Swapping side chains on a minibinder for a Blautia Ig-like domain

The surface this binder covers, on an Ig-like domain-containing protein from Blautia, combines strands, loops and short helical turns. Nonpolar and aromatic side chains lie among serines, asparagines and scattered charges. The 80-residue binder meets them mainly with two helices. All structures and binding effects here are predicted from computer-generated interfaces, and none is measured.

Target sequence: MYRCIVTDINGDVLTSESCLISYPVSFAITAQPESKIEAEDGDTITLKVEASGSGLTYQWQYSVDGGKNWNNMSSAMGKKNSFSTIMNSIFNGRLYCCIVTDASGETLISETCKIGYSVNAENALAS

Starting binder sequence: MSVDFSVDDLRIRLFVDGSGEPYLVIRRGGESEVVPASKVMKGMPESQWRRIMATRKTNPEMFIEIIAQLVFDYLSKLRQ

Structure prediction before any mutation:
């Protein structure tokens, strides 16, 4: 419980006896996905974003060309703040990001996550 | 046997039976394409495909999303 003091541009002061602070939740991405997830073949991996704001919706996107073009994950899983997939050779090096939209229609785009085989697994395959 | 699902404007039916090579029927709008599964999974070892297929009953949301991405990759290659 807080006592609030409000001063306007003219310096006039208002004081409340108490107020329940209900400050607006700023629209922000509060936790980015990992920049890189290394996994073994057949591992289940999970990508996640956290955000603050009102009426948040999520749309994961993936890129198969190093970030030149992005495609929506159109399934229900791609519209949650997290999703899981299985590491496989076709997805090696795939990029993901998440578009977060608030109730006003403003959007934020997460940092990019690259998934791929671990360095040791890639070295073994190459050698 | 077949697995039938829709993702956005794509309708995908995967046919997996013992009588022939697995294939997909991919529909978008009024257009459709019949594709051998081997073309969609080009570059994927069979062991990886089997592991993915095993999830269709245990984690169908993940399975659908994986297949949708594989189909999208295939369709994107046709446009290049």

Every swap is in the binder. Each design is built on, and compared with, the baseline: the best design so far, initially the starting sequence.

The first design carries p.Met62Leu. In the second helix, Met62 rests against the target's Met77, Ser84, Thr85 and Ile86. The swap probably leaves the binder holding the target less tightly in the model. Leucine keeps these neighbours except Ser84, which suggests that methionine's longer, flexible chain covers the patch better.

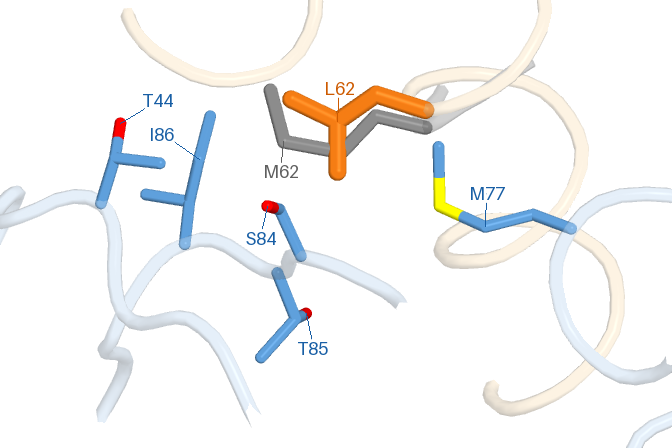
The p.Met62Leu swap near target Met77, Ser84, Thr85 and Ile86, with the old side chain gray, the new one orange and target residues blue. Throughout, dashed lines are the polar contacts of just the one model drawn; the text follows the consensus of the predictions, so the two can differ.

Next comes p.Glu65Asp/p.Ile66Thr, on the same helix. Glu65 lies against target Met73 and hydrogen-bonds to Ser75, while Ile66 touches Ile86 and Phe91. Relative to the baseline, the pair is predicted to bind far worse. No reliable bound arrangement emerges. Aspartate shortens the reach and threonine puts a hydroxyl in a greasy spot, so either could be responsible.

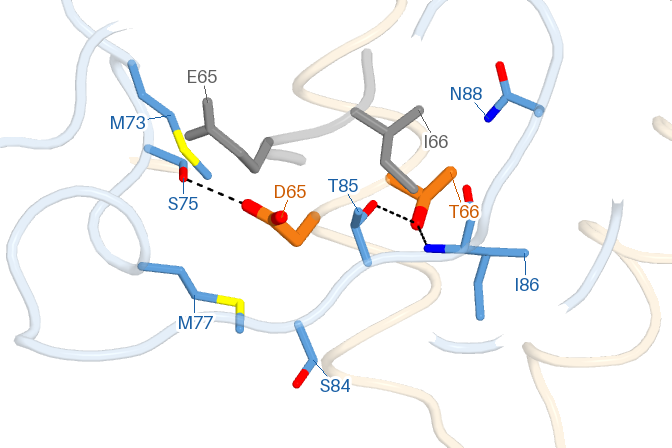
The p.Glu65Asp/p.Ile66Thr swaps with target Met73, Ser75, Met77 and Ile86.

In the first helix, p.Ile52Arg replaces a side chain that leans on target Asn88. If this swap were made, binding would be expected to suffer badly. The model cannot place the binder with confidence, perhaps because a long, charged side chain does not fit where compact isoleucine sits.

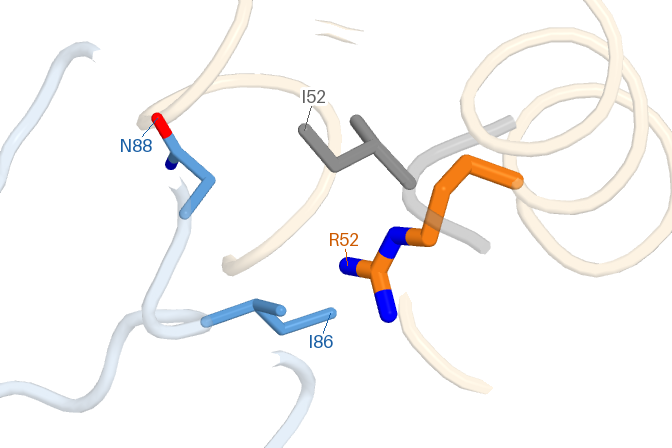
The p.Ile52Arg variant laid onto the baseline pose, beside target Ile86 and Asn88.

The design p.Gln48Arg/p.Leu70Met alters both helices. Gln48 hydrogen-bonds to the target's Asp41, Ser89 and Tyr117, and Leu70 contacts its Ile90 and Phe91. Swapped into the baseline, the pair severely impairs predicted binding. The docking becomes uncertain. Arginine might seem a good partner for Asp41, but it is longer than glutamine and its side chain cannot accept hydrogen bonds. The methionine could also be at fault.

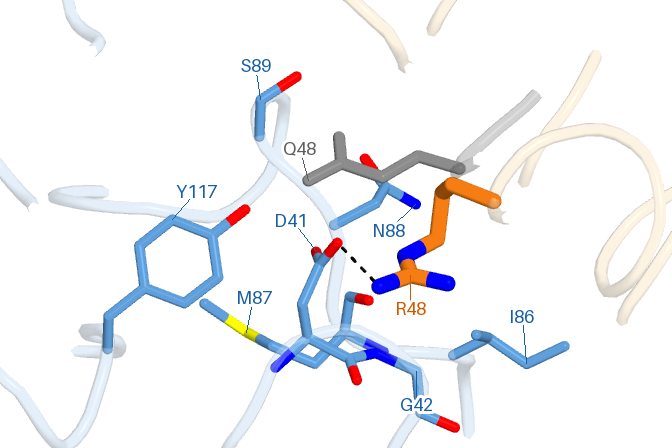
The p.Gln48Arg swap among target Asp41, Asn88, Ser89 and Tyr117.

With p.Met44Asn, attention moves to the loop before the first helix, where Met44 lies on target Asn88 and Ile90. The swap probably leaves the binder far less tightly bound in the model. No trustworthy complex results. A short polar amide is plausibly a poor cover for nonpolar Ile90.

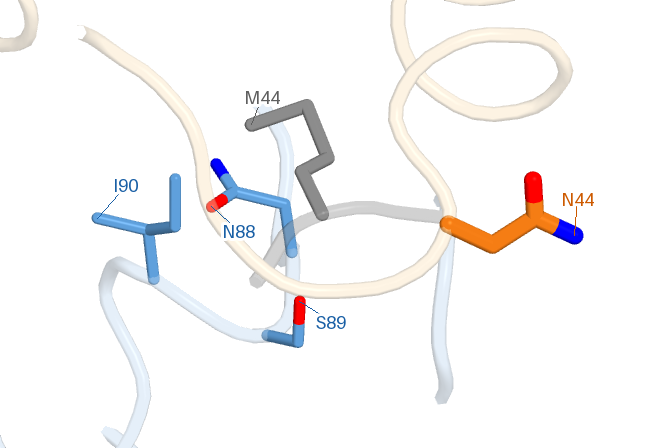
The p.Met44Asn variant laid onto the baseline pose, near target Asn88, Ser89 and Ile90.

The single swap p.Glu65Arg revisits the glutamate that touches target Met73 and bonds to Ser75. Relative to the baseline, its predicted binding is far worse. The binder's position is again unresolved. With nothing else changed, the result suggests that the site needs glutamate's hydrogen-bond-accepting tip, its size, or both.

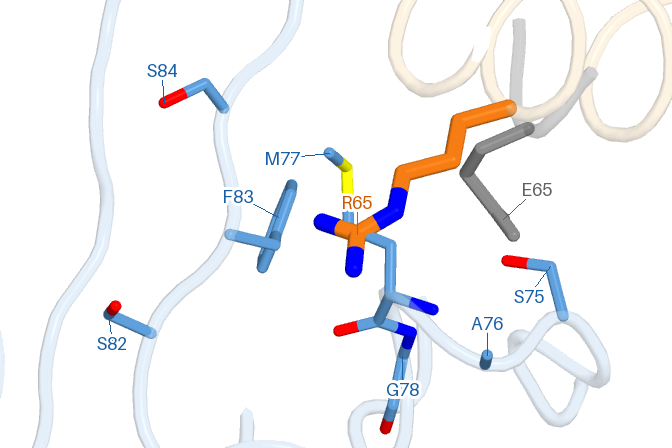
The p.Glu65Arg variant laid onto the baseline pose, near target Ser75, Ala76 and Met77.

In p.Thr55Ile/p.Glu65Lys, that glutamate changes along with Thr55, a first-helix residue touching target Ile86. If both swaps were made, predicted binding would be heavily compromised. There is no dependable structure to inspect. Lysine, like arginine, reverses the charge and removes the acceptor, but the isoleucine's share of the loss is unknown.

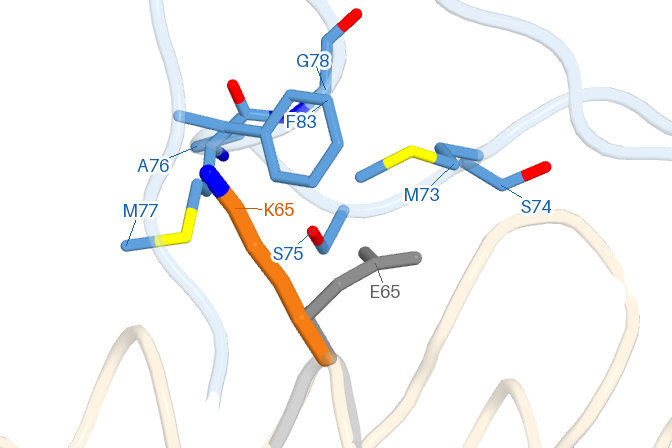
The p.Glu65Lys swap, in the variant laid onto the baseline pose, near target Met73, Ser74 and Ser75.

Farther along the second helix, p.Phe72His replaces a ring that sits against target Tyr62 and Asn71. Swapped into the baseline, it boosts predicted binding, and this design becomes the new baseline. Histidine only grazes the target's Tyr62 and Ser74, so the contacts do not explain the gain. A smaller, more polar ring may simply suit these polar surroundings.

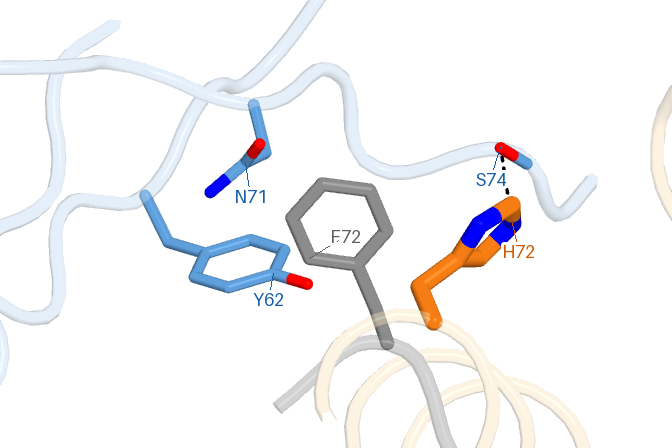
The p.Phe72His swap with target Tyr62, Asn71 and Ser74.

The next design adds p.Ser47Arg/p.Leu70Val. Ser47, in the first helix, has no lasting contact with the target, whereas Leu70 meets its Ile90 and Phe91. The pair probably leaves the binder much more tightly bound in the model, and both swaps join His72 in the baseline. Arg47 also makes no consistent contact, and Val70 keeps only Phe91. Elsewhere, binder Val3 settles on target Ser74 and Ser75 as Val7 leaves Ser74. Binder Glu65 gains a hydrogen bond to the Ser74 backbone, while the backbone of binder Gly43 loses one to Ser89. The binder may be seated better overall, though neither swap can be credited alone.

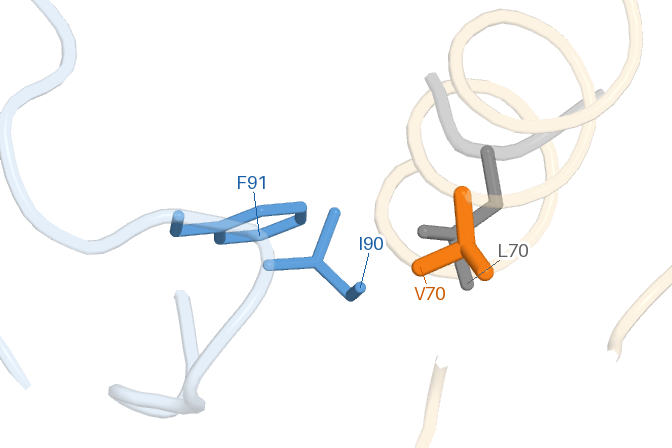
The p.Leu70Val swap beside target Ile90 and Phe91.

Then comes p.Arg51Gln/p.Val70Tyr. Arg51, in the first helix, forms a salt bridge with target Asp41 and lies against Gly42, and Val70 touches Phe91. Relative to the baseline, the pair is expected to bind worse. Gln51 merely brushes Asp41, Gly42 and Ile86, and Tyr70 contacts Ile90 instead of Phe91. Binder Met44 and Ile52 both come off target Asn88, and Met44 off Ile90 too. The lost charge pair, the bulky ring or both could account for this.

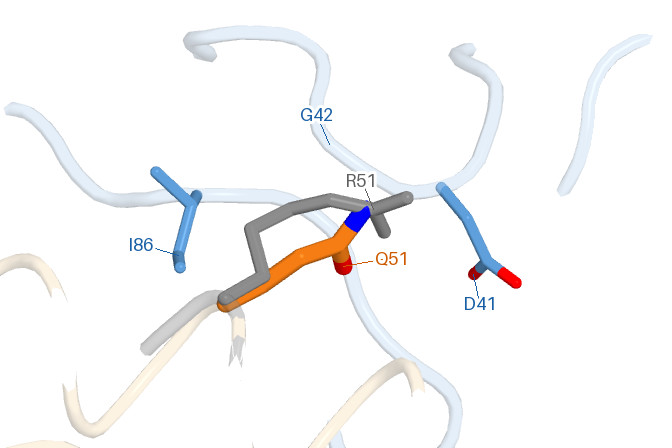
The p.Arg51Gln swap with target Asp41, Gly42 and Ile86.

The swap p.Ala68Ser concerns a second-helix residue that only just reaches target Ser74. If it were made, predicted binding would fall sharply. Serine touches Ser74 just as lightly, and binder Glu61 gains contact with Met77. However, binder Val3 leaves Ser74 and Ser75, and Glu65 loses its bond to the Ser74 backbone. The damage looks indirect, as though even an added hydroxyl unsettles the fit.

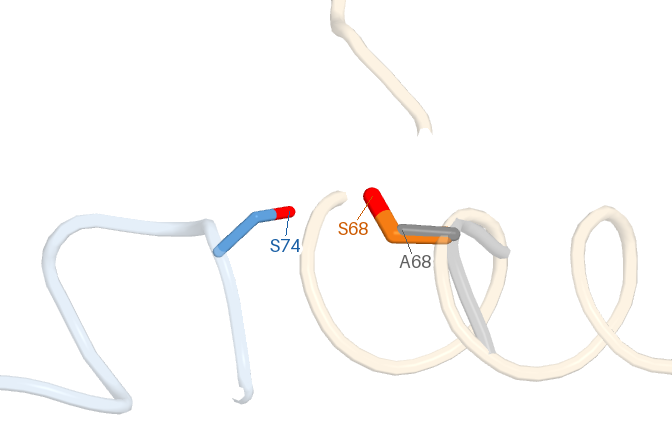
The p.Ala68Ser swap next to target Ser74.

At the same position, p.Ala68Leu puts a larger nonpolar group in place of the methyl that skims target Ser74. Swapped into the baseline, it greatly impairs modelled binding. Leucine contacts target Ser75, and binder Val7 takes over from Val3 on Ser74 and Ser75, but Glu65's bond to the Ser74 backbone disappears again. Since a polar and a nonpolar replacement cause the same losses, alanine's small size is probably what matters.

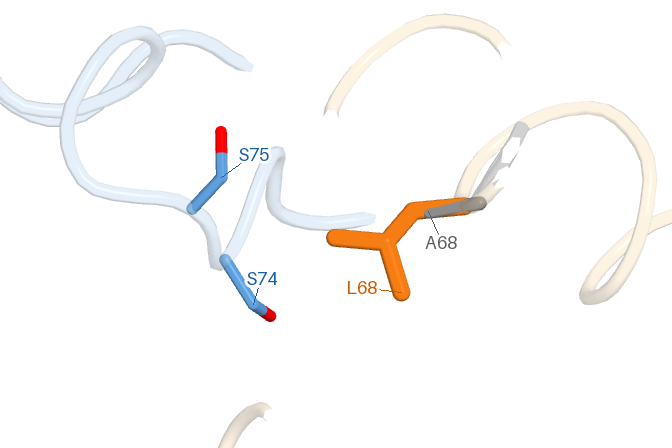
The p.Ala68Leu swap with target Ser74 and Ser75.

The design p.Glu61Asp/p.Lys77Ala changes two second-helix residues. Glu61 forms a salt bridge with target Lys80, and binder Lys77 has no persistent partner on the target. The pair probably leaves the binder about as tightly bound in the model, and the baseline stands. Asp61 trades the salt bridge for contact with target Met77, while Ala77 stays clear. Binder Gln69 loses its bond to Arg94, and Asp73 its contact with Ile90. These interactions seem dispensable here, or their loss is offset.

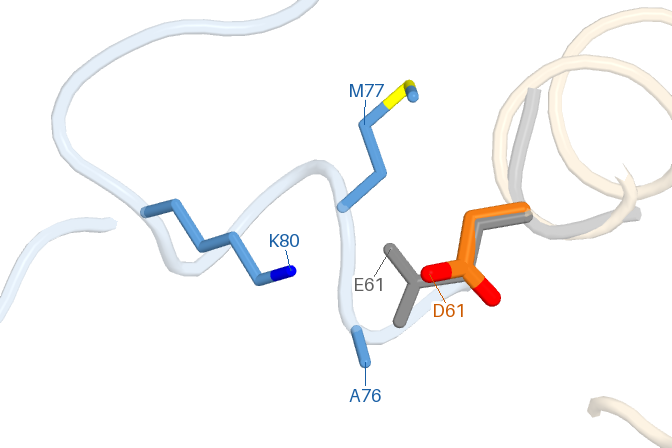
The p.Glu61Asp swap near target Ala76, Met77 and Lys80.

With p.Gln48Glu, an acid replaces the amide that bonds to target Asp41, Ser89 and Tyr117. Relative to the baseline, predicted binding is about the same, and the swap is not kept. Glutamate retains the bonds to Ser89 but loses the others, and sits close to the like charge of Asp41. Elsewhere, binder Glu61 gains target Met77 and Ile52 loses Asn88. Preserving glutamine's shape and its hold on Ser89 may be enough.

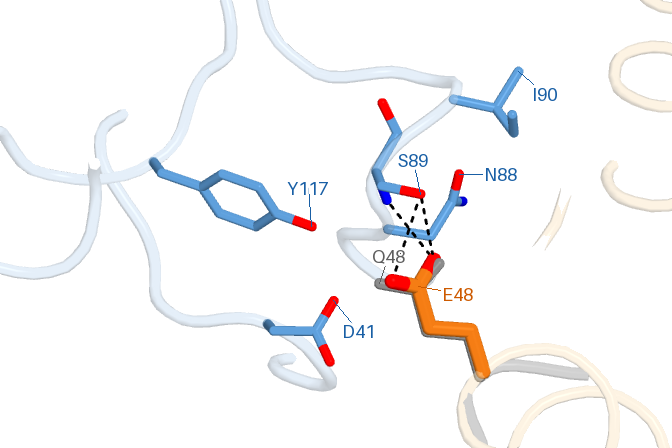
The p.Gln48Glu swap among target Asp41, Asn88, Ser89 and Tyr117.

Next, p.Met44Leu/p.Glu61Asp changes the loop residue on target Asn88 and Ile90 together with the partner of Lys80. If these swaps were made, predicted binding would be essentially untouched, so the baseline remains. Leu44 keeps both neighbours, Asp61 again turns to Met77, and binder Ile52 slips off Asn88. The Lys80 salt bridge once more appears optional.

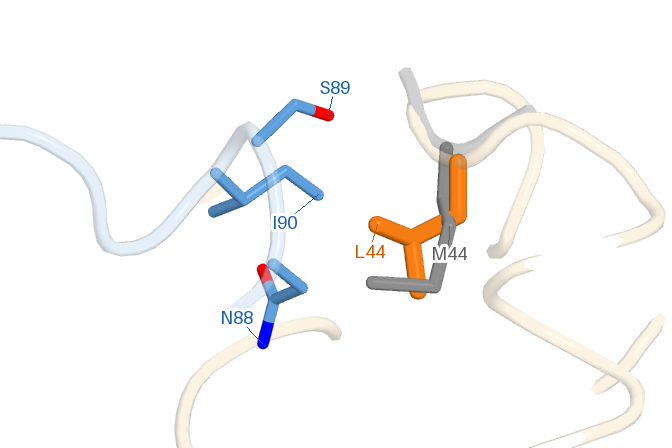
The p.Met44Leu swap from the paired design, with target Asn88, Ser89 and Ile90.

On its own, p.Met44Leu tests only the side chain covering target Asn88 and Ile90. Swapped into the baseline, it does not appreciably alter predicted binding and is not carried forward. Leucine maintains both contacts, suggesting that nonpolar bulk matters here more than methionine's exact shape.

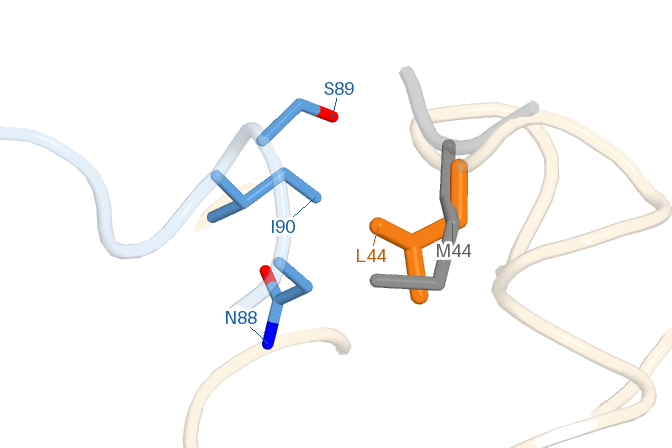
The lone p.Met44Leu swap beside target Asn88, Ser89 and Ile90.

The design p.Met44Asn/p.Arg51Ile replaces that same methionine and the arginine paired with target Asp41. Together they probably leave the binder less tightly bound in the model. Asn44 has no stable contact, and Ile51 touches Asp41 and Ile86 without a salt bridge. Binder Val7 and Asp8 displace Val3 at target Ser74, and Gln48 lies less closely against Asp41. The drop fits the earlier asparagine result, although the loss of Arg51 may contribute.

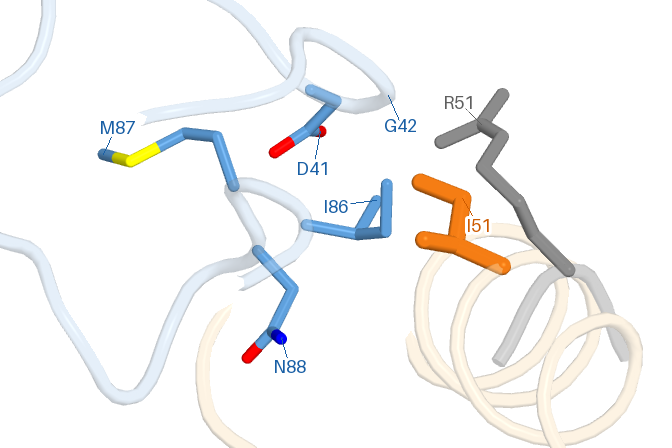
The p.Arg51Ile swap near target Asp41, Gly42 and Ile86.

In the second helix, p.Ile64Leu changes a residue in glancing contact with target Ser75. Relative to the baseline, it is expected to bind about the same, and it is not adopted. Leucine makes no regular contact with the target, and binder Ile52 loses Asn88. An exchange between similar nonpolar residues on the fringe of the interface apparently costs little.

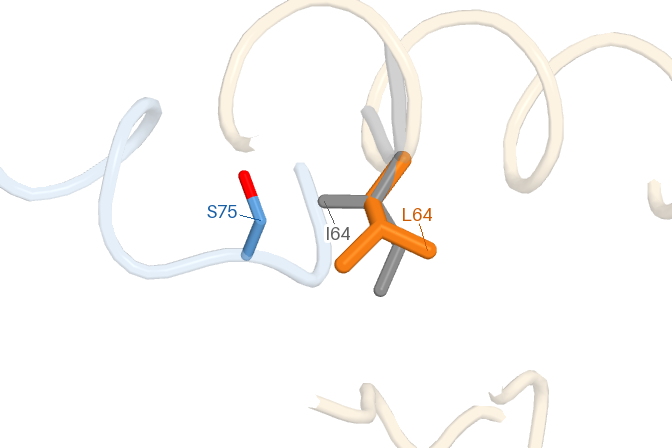
The p.Ile64Leu swap next to target Ser75.

The pair p.Ile64Asp/p.Gln69Asp alters that fringe residue and Gln69, which lies against target Tyr62 and Phe91 and hydrogen-bonds to Arg94 and Tyr96. If both swaps were made, predicted binding would be severely compromised. The model finds no convincing placement. Asp69 may be too short to reach glutamine's partners, Asp64 may disturb the binder's own core, and aspartate generally favors helices poorly. The effects cannot be separated.

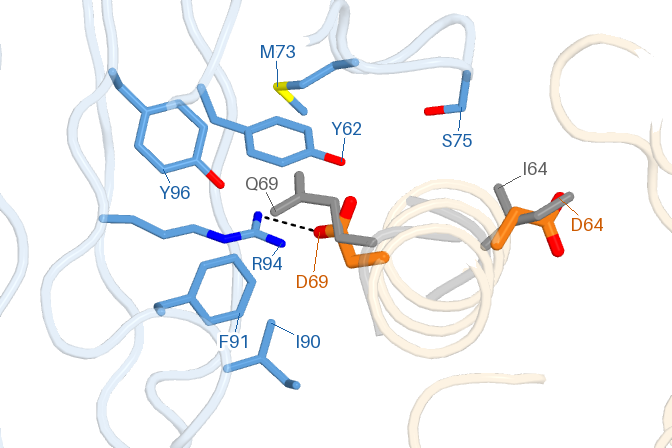
The p.Ile64Asp/p.Gln69Asp swaps with target Tyr62, Ser75, Phe91, Arg94 and Tyr96.

The best design overall carries p.Ser47Arg/p.Leu70Val/p.Phe72His. It is predicted to bind far better than the starting binder, with a confidently modelled interface.

Final binder sequence: MSVDFSVDDLRIRLFVDGSGEPYLVIRRGGESEVVPASKVMKGMPERQWRRIMATRKTNPEMFIEIIAQVVHDYLSKLRQ

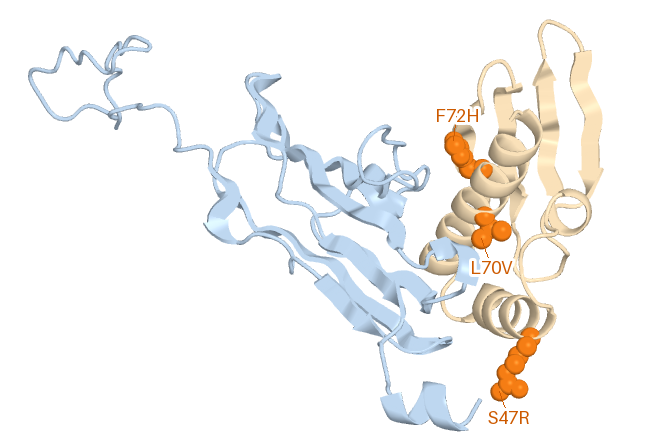
The whole final complex, with the target pale blue, the binder pale orange and the side chains that differ from the start as orange spheres.

Against this target, the predictions favor a nonpolar centre on the binder: Met62 over target Met77 and Ile86, Ile66 against Ile86 and Phe91, Ile52 beside Asn88, and methionine or leucine at position 44 over Ile90. Valine at 70 serves well against Phe91, though its benefit is seen only together with Arg47. At 72, histidine is preferred to phenylalanine.

Around that centre, the predictions favor polar binder side chains with enough reach. Glu65 bonds to the target's Ser74 and Ser75, with a small Ala68 nearby and Val3 resting on the same serines. Glutamine or glutamate at 48 engages Ser89. The best design also keeps Gln69 bonded to Arg94 and Tyr96, Arg51 paired with Asp41, and Asp73 paired with Arg94, although no design isolates their worth. Position 61 tolerates aspartate, and position 64 leucine.

The modelled results argue against a positive charge at binder position 65, arginine at 52, asparagine at 44, leucine at 62 and enlarging Ala68. They favor judging each swap by how the whole binder sits, since extra contact at the changed residue can accompany weaker predicted binding.